The target is an iron-containing redox enzyme family protein from bacteria.

Target sequence: MFIEATVKPVHTADTPPITSLEGLKRHLDDVWRDLFRISSFLRAIQDGEVTKSLYALYLLETYHYTKHNARNQALVGVRYGDDHLYQKFCFKHAAEEVGHEMMALHDLKNLGLGAIDLEIPDPLPATTTLTAYLYWIAYQGNPLQRLGYSFWAEACYEYVLPMMAKVKEKLQLSTNQMTFFVSHADIDEEHSRIVNDMITRKCRVPADWQAIAEVMETSLRLTGKMMDEVYVEHHRLIAERAGRATFLLTLES

Starting binder sequence: MSRPERIKDLQKKIDKLADELYDLKEEVKEKEDAGDDDNADEIKELKRQIPRVEGEIVREFLDFFNS

The two are predicted to dock like this:
């Protein structure tokens, strides 16, 4: 159970190699479509099986991995300084990511968890794995590969917007309880353009495109595993009144 | 200074320092590509500034992350 196999091969012999933004976007669509088909978390949202505690568990894990985004982006800039334009992008993009995780904490407080700062549970194993993967690919490998994470993360709102609208309606959430989501929806177009421009400027060989596509798919699928562990943790919380975040049971009364 | 104000302050500093670092590195490259010995002192001074600006960027991020 803990090592659920995500379908791994992305680029079989029958799939054309990715060599363009259009190809990268088509592959992103395929990965999202697969996640919407196989993810227990996403199916639960689609079916209207969402609770405040499920949403809160998702926000906790989102806080955990996003607080590292600026750090691992800045690490790329420190690690790879020979490309002056790319280094500039890395530092500016890292600065743009600083503090995004605080919106998740803000949303948790507005759900009624005012003491959350004192009771943040440790990340779930899949969240730790995603975080570790992001640091690893920031420090070694193809210098451009982390652009794959930014590519899907800056464009994710088009894929998740209907789900978040359903969560908002089902749970009767105010905008103030969803600032993490709303903030990403407002600015993703400009940030996507900047990331896309960097990808097209810097990809010189098929290996660059391949490295970006692999990081894009792997980081997105690891985020999917995080969501599915949130779903399992929620079941443990509700059915067994146990787990890492039993204080969330107050949201269900 | 509040945390949102600290974030905006960091973003402003990094934006300026990243531009300065880029400009320094590009100016060194342009002067070196020109191959003019008259620029040697200027190149040396520009090259001395590069690690200072890099260090400032790293320090700003680390100070914020460790706070």
């Amino acid at each position: 159970m803990f090592i659920e196999a995500t379908v791994k091969p992305v680029h079989t012999a029958d799939t054309p190699p990715i060599t363009s933004l259009e190809g990268l976007k088509r592959h992103l669509d395929d990965v999202w479509r697969d996640l919407f088909r196989i993810s227990s978390f996403l199916r639960a949202i689609q079916d209207g099986e969402v609770t405040k505690s499920l949403y809160a568990l998702y926000l906790l894990e989102t806080y955990h991995y996003t607080k590292h985004n600026a750090r691992n982006q800045a690490l790329v800039g420190v690690r790879y300084g020979d490309d002056h334009l790319y280094q500039k992008f890395c530092f500016k993009h890292a600065a743009e990511e600083v503090g995004h995780e605080m919106m998740a904490l803000h949303d948790l407080k507005n759900l009624g968890l005012g003491a959350i700062d004192l009771e943040i549970p440790d990340p779930l194993p899949a969240t730790t794995t995603l975080t570790a993967y992001l640091y690893w690919i920031a420090y070694q490998g193809n210098p451009l590969q982390r652009l794959g994470y930014s590519f899907w993360a800056e464009a994710c709102y088009e894929y998740v917007l209907p789900m978040m609208a359903k969560v908002k309606e089902k749970l009767q959430l105010s905008t103030n309880q969803m600032t993490f989501f709303v903030s990403h929806a407002d600015i993703d177009e400009e940030h996507s353009r900047i990331v896309n421009d960097m990808i097209t400027r810097k990809c010189r060989v098929p290996a660059d495109w391949q490295a970006i596509a692999e990081v894009m798919e792997t980081s997105l699928r690891l985020t999917g595993k995080m969501m599915d562990e949130v779903y399992v943790e929620h079941h443990r919380l509700i059915a067994e009144r146990a787990g890492r975040a039993t204080f969330l049971l107050t949201l269900e009364s | 200074m509040s945390r949102p104000e600290r974030i905006k302050d960091l973003q402003k500093k990094i934006d300026k320092l990243a531009d300065e670092l880029y400009d320094l590195k590009e100016e060194v490259k342009e002067k070196e590509d020109a191959g003019d010995d008259d620029n040697a002192d200027e190149i040396k001074e520009l090259k001395r500034q590069i690690p200072r600006v890099e260090g400032e960027i790293v320090r700003e991020f680390l100070d914020f992350f460790n706070s």

All structures and outcomes described here are computed predictions, and none has been checked by experiment.

## Variant 1: L21→Y

Q: The starting design is the first baseline. Its L21, in helix 1, only grazes target Q87 and F91. What does L21→Y do?

A: The swap is computed to be strongly unfavorable and is dropped. Tyrosine rests more fully against both target residues, so the contacts alone do not explain the loss.

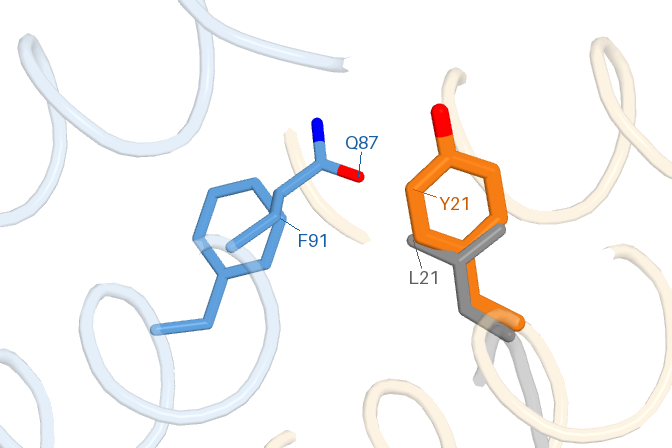
The binder's L21→Y swap, with the old side chain in gray, the new one in orange, and target Q87 and F91 in blue. Dashes in these pictures mark polar contacts in a single prediction; the text follows the consensus of the predictions, so the two can differ.

## Variant 2: A18→K

Q: Binder A18, in helix 1, sits against target K92. How does A18→K fare?

A: It is predicted to destabilize the complex greatly, and alanine stays. The binder can no longer be placed reliably on the target. A long, positive side chain probably fits poorly in a small space beside another lysine.

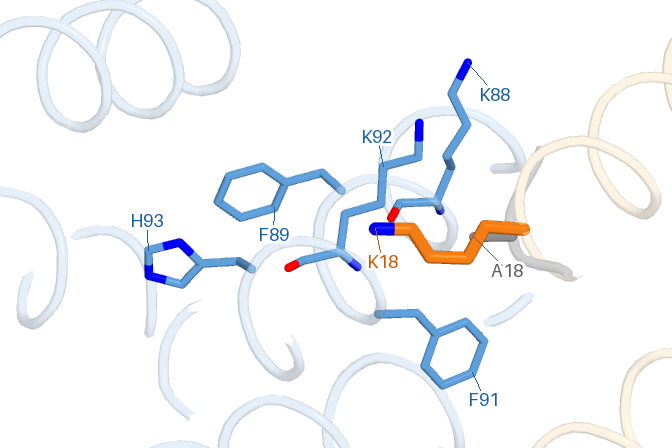
A18→K laid onto the baseline's pose, with target K88, F89, F91, K92 and H93.

## Variant 3: Y22→F + K25→N

Q: In binder helix 1, Y22 lies against target H84, L85 and K88. Binder K25 touches target H84 and hydrogen-bonds to Q87 and the G81 backbone. What follows from Y22→F + K25→N?

A: The modelled interaction is essentially unchanged, so the baseline stands. F22 keeps the tyrosine's partners, suggesting that the hydroxyl is dispensable. N25 still touches target H84 but loses the hydrogen bonds. Elsewhere, binder R3 meets target M102 and binder L21 settles against target F91, which may offset that loss.

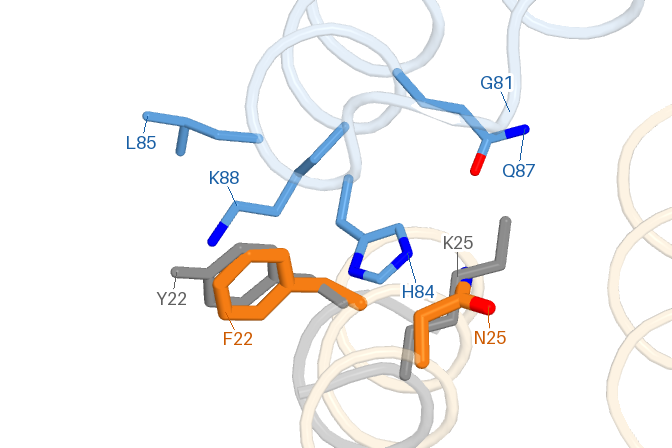
Y22→F + K25→N, with target G81, H84, L85, Q87 and K88.

## Variant 4: L21→T

Q: Binder L21 makes only glancing contact with target Q87 and F91. What happens with the smaller, polar side chain of L21→T?

A: The modelled interface deteriorates, and leucine is kept. Threonine brushes only target Q87, although binder E54 gains a hydrogen bond to that residue and binder R3 reaches target M102. Since tyrosine also loses ground, a medium-sized nonpolar side chain may suit this position best.

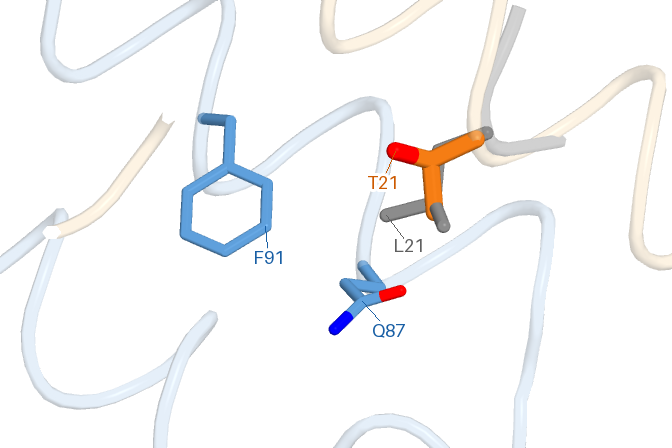
L21→T beside target Q87 and F91.

## Variant 5: I7→V + A18→W

Q: On binder helix 1, I7 contacts target V98 and A18 contacts target K92. What is the effect of I7→V + A18→W?

A: The pair is computed to be highly unfavorable and is discarded. No dependable bound arrangement emerges. Crowding by tryptophan would agree with the lysine result at position 18, but the shorter valine could also contribute.

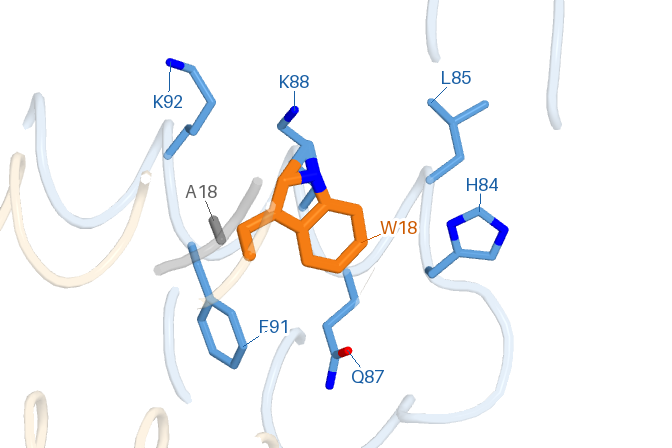
The A18→W swap, with target H84, L85, Q87, K88, F91 and K92.

## Variant 6: E26→N

Q: Binder E26, in helix 1, hydrogen-bonds to target H84. How does the complex respond to E26→N?

A: The modelled interaction gets much weaker, so E26 remains. The binder's position becomes uncertain, leaving no new contacts to interpret. Asparagine is shorter and uncharged, and may be unable to replace glutamate as the histidine's partner. It also tends to favor helices less.

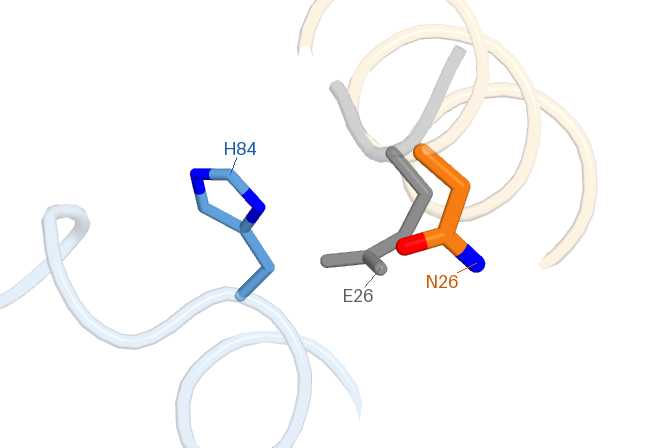
E26→N laid onto the baseline's pose, with target H84.

## Variant 7: Y22→M + K25→E

Q: Binder Y22 covers target H84, L85 and K88, while binder K25 touches H84 and hydrogen-bonds to target G81 and Q87. What comes of Y22→M + K25→E?

A: Together the swaps are predicted to destabilize the complex severely, and neither is kept. There is no trustworthy placement of the binder. Methionine removes a flat ring, and glutamate reverses a charge and cannot donate lysine's hydrogen bonds. Either change, or both, could be responsible.

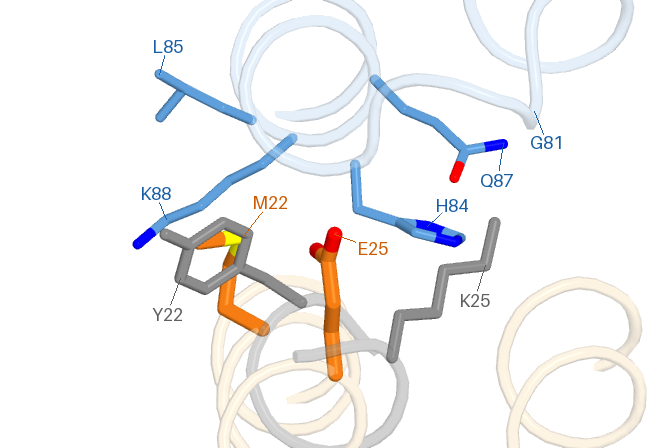
Y22→M + K25→E, with target G81, H84, L85, Q87 and K88.

## Variant 8: K29→E

Q: Binder K29, farther along helix 1, has no consistent contact with the target. What does reversing its charge with K29→E do?

A: The modelled interface improves, and this variant becomes the baseline. E29 now lies against target H84, joining binder Y22, K25 and E26 around that residue. An acidic side chain is plausibly a better neighbor than lysine for histidine, which can carry a positive charge.

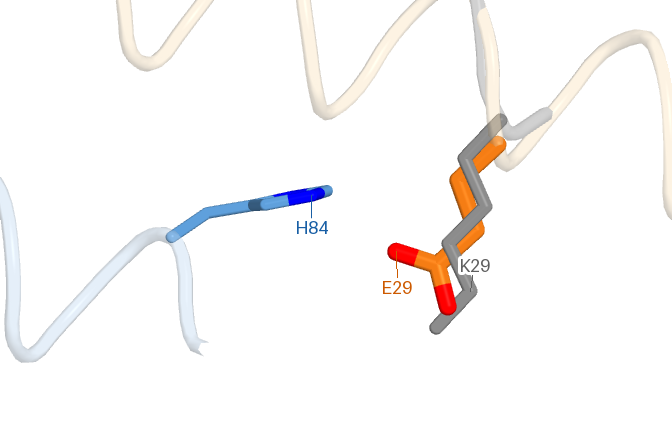
K29→E beside target H84.

## Variant 9: Y22→M + K25→R

Q: With E29 in place, binder Y22 still meets target H84, L85 and K88, and binder K25 still engages target G81, H84 and Q87. How does Y22→M + K25→R compare?

A: It is computed to be very unfavorable, and the baseline is retained. The bound geometry is again unresolved. Position 25 stays positive this time, so suspicion falls on the methionine shared with variant 7, though arginine's bulk cannot be ruled out.

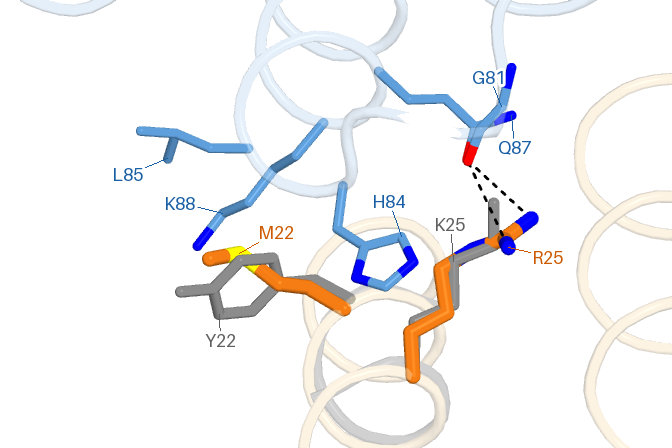
Y22→M + K25→R, with target G81, H84, L85, Q87 and K88.

## Variant 10: L10→F + F64→I

Q: Binder L10 in helix 1 and F64 in helix 2 both lean on target V98. What results from L10→F + F64→I?

A: The pair is predicted to stabilize the complex and joins K29→E in the baseline. F10 spans target A95 and V98, while I64 keeps the V98 contact. Binder F61 also reaches target F91, but binder R3 loses its salt bridge to target E101. Moving the aromatic bulk between helices may give a closer fit to this nonpolar patch, although neither swap can be credited alone.

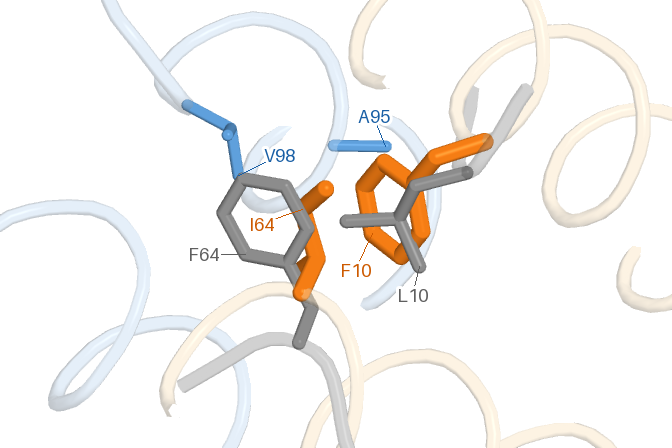
L10→F + F64→I, with target A95 and V98.

## Variant 11: R3→I

Q: Binder R3, early in helix 1, now only skims target E101 and M102. Does R3→I make a difference?

A: The swap is computed to be about neutral and is not adopted. Isoleucine finds no lasting partner on the target. With the salt bridge already gone, there is probably little to lose here.

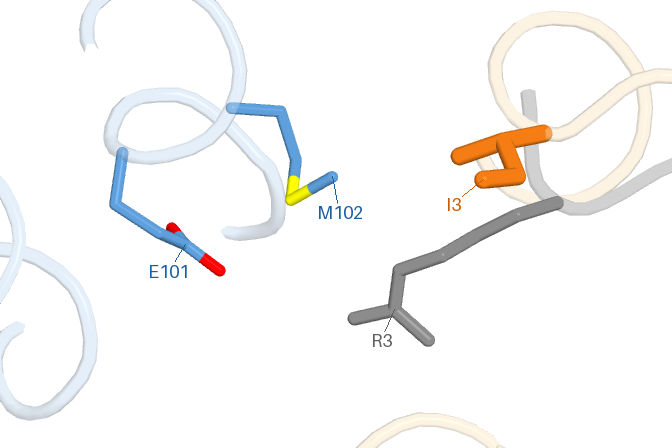
R3→I, with target E101 and M102.

## Variant 12: Y22→Q

Q: The ring of binder Y22 rests on target H84, L85 and K88. What does Y22→Q do on its own?

A: The modelled interface deteriorates sharply, so tyrosine stays. Glutamine touches target H84 and K88 and even hydrogen-bonds to K88, but it loses L85. Binder E26 also loses its hydrogen bond to target H84. The added polar bond apparently cannot replace a broad ring that covers the leucine and may steady neighboring contacts.

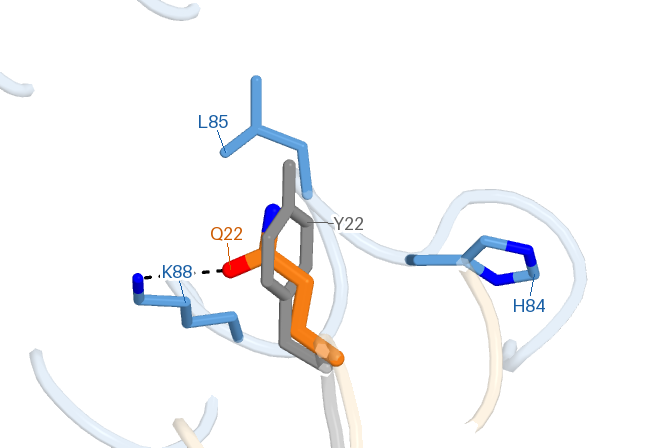
Y22→Q, with target H84, L85 and K88.

## Variant 13: Q11→E + Y22→R

Q: Binder Q11, in helix 1, touches target A95 and hydrogen-bonds to its backbone, while binder Y22 contacts target H84, L85 and K88. How does Q11→E + Y22→R turn out?

A: The modelled interaction gets far weaker, and both swaps are set aside. The prediction settles on no clear binding arrangement. Glutamate lacks glutamine's hydrogen-bond donor, and arginine replaces the ring with a positive charge near target K88. Both are plausible costs, and this variant does not separate them.

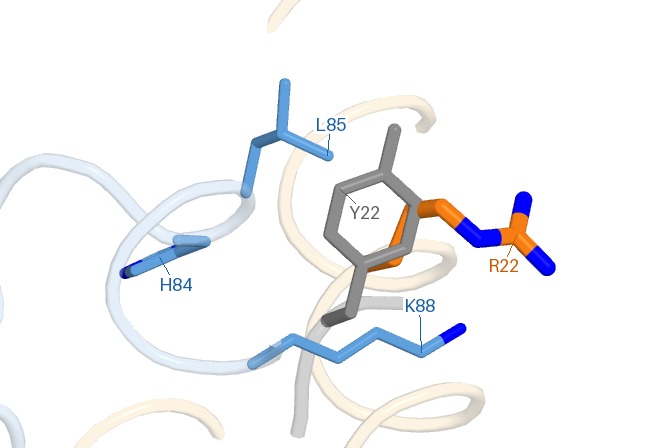
The Y22→R swap, with target H84, L85 and K88.

## Variant 14: F65→L

Q: Binder F65, in helix 2, contacts target A70 and R71, and its backbone hydrogen-bonds to R71. What changes with F65→L?

A: The predicted stability of the complex stays about level, and the baseline keeps F65. Leucine retains only the side-chain contact with target R71, while binder N66 picks up a hydrogen bond to that arginine. The new bond may make up for what is lost.

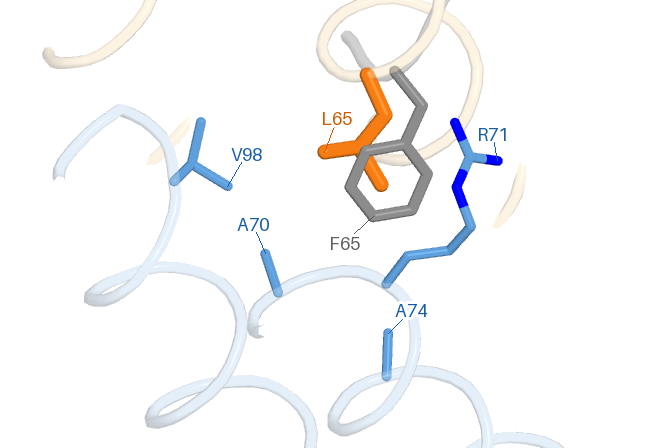
F65→L, with target A70, R71, A74 and V98.

## Variant 15: I64→V

Q: Binder I64 sits against target V98. What is the effect of trimming it with I64→V?

A: The modelled interface is much the same, so I64 stays. Valine still reaches target V98, suggesting that isoleucine's extra carbon adds little.

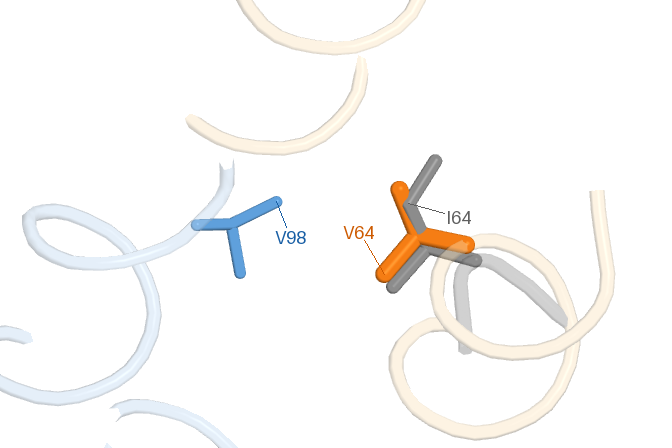
I64→V beside target V98.

## Variant 16: Y22→F

Q: Binder Y22 lies across target H84, L85 and K88. What happens when Y22→F removes just its hydroxyl?

A: The swap is computed to be roughly neutral and is not carried forward. Phenylalanine keeps the same partners. Set beside the glutamine result, this suggests that the aromatic ring is what matters at this position.

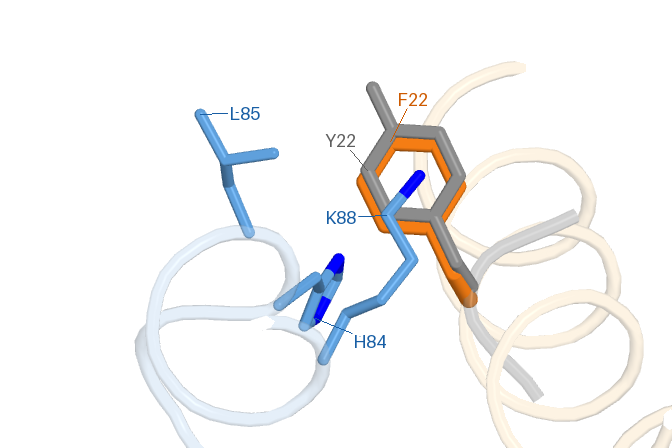
Y22→F, with target H84, L85 and K88.

## The resulting design

The best design overall is variant 10, which carries L10→F + K29→E + F64→I. Its modelled interaction is stronger than that of the starting design, and its interface is predicted with confidence.

Final binder sequence: MSRPERIKDFQKKIDKLADELYDLKEEVEEKEDAGDDDNADEIKELKRQIPRVEGEIVREFLDIFNS

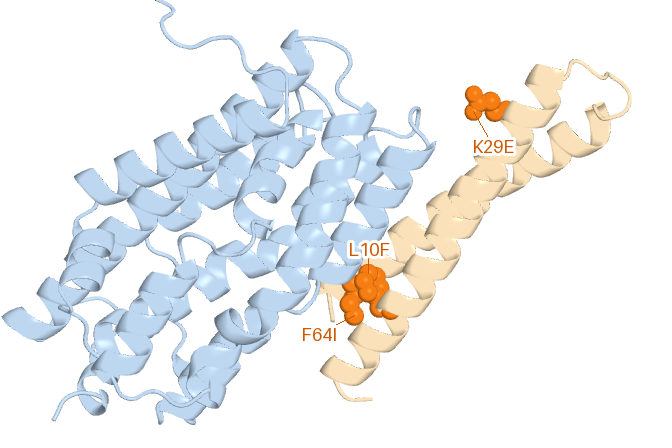
The whole final complex, with the target in pale blue, the binder in pale orange, and the side chains changed by L10→F + K29→E + F64→I as orange spheres.

## What this target wants from a binder

The predictions favor nonpolar cover for target F91, A94, A95 and V98, supplied by binder I7, F10 and I14 on helix 1 and I57, F61 and I64 on helix 2. A ring at position 10 with a smaller branched side chain at 64 is favored as a pair. Valine serves about as well at 64, as does leucine at 65 near target R71, and binder position 3 appears to matter little in the final design.

Around target H84, the predictions favor an aromatic ring at binder position 22, either tyrosine or phenylalanine, and glutamates at 26 and 29. Binder K25 adds hydrogen bonds, though asparagine is tolerated there alongside F22. The model also retains salt bridges from binder D15 and D19 to target K92, and a hydrogen bond from binder Q11 to the target A95 backbone, but no variant isolates their value.

The predictions argue against removing the ring at binder position 22, replacing E26 with asparagine, or exchanging L21 for tyrosine or threonine. They also favor keeping position 18 small, since both variants with a large side chain there are computed to be strongly unfavorable.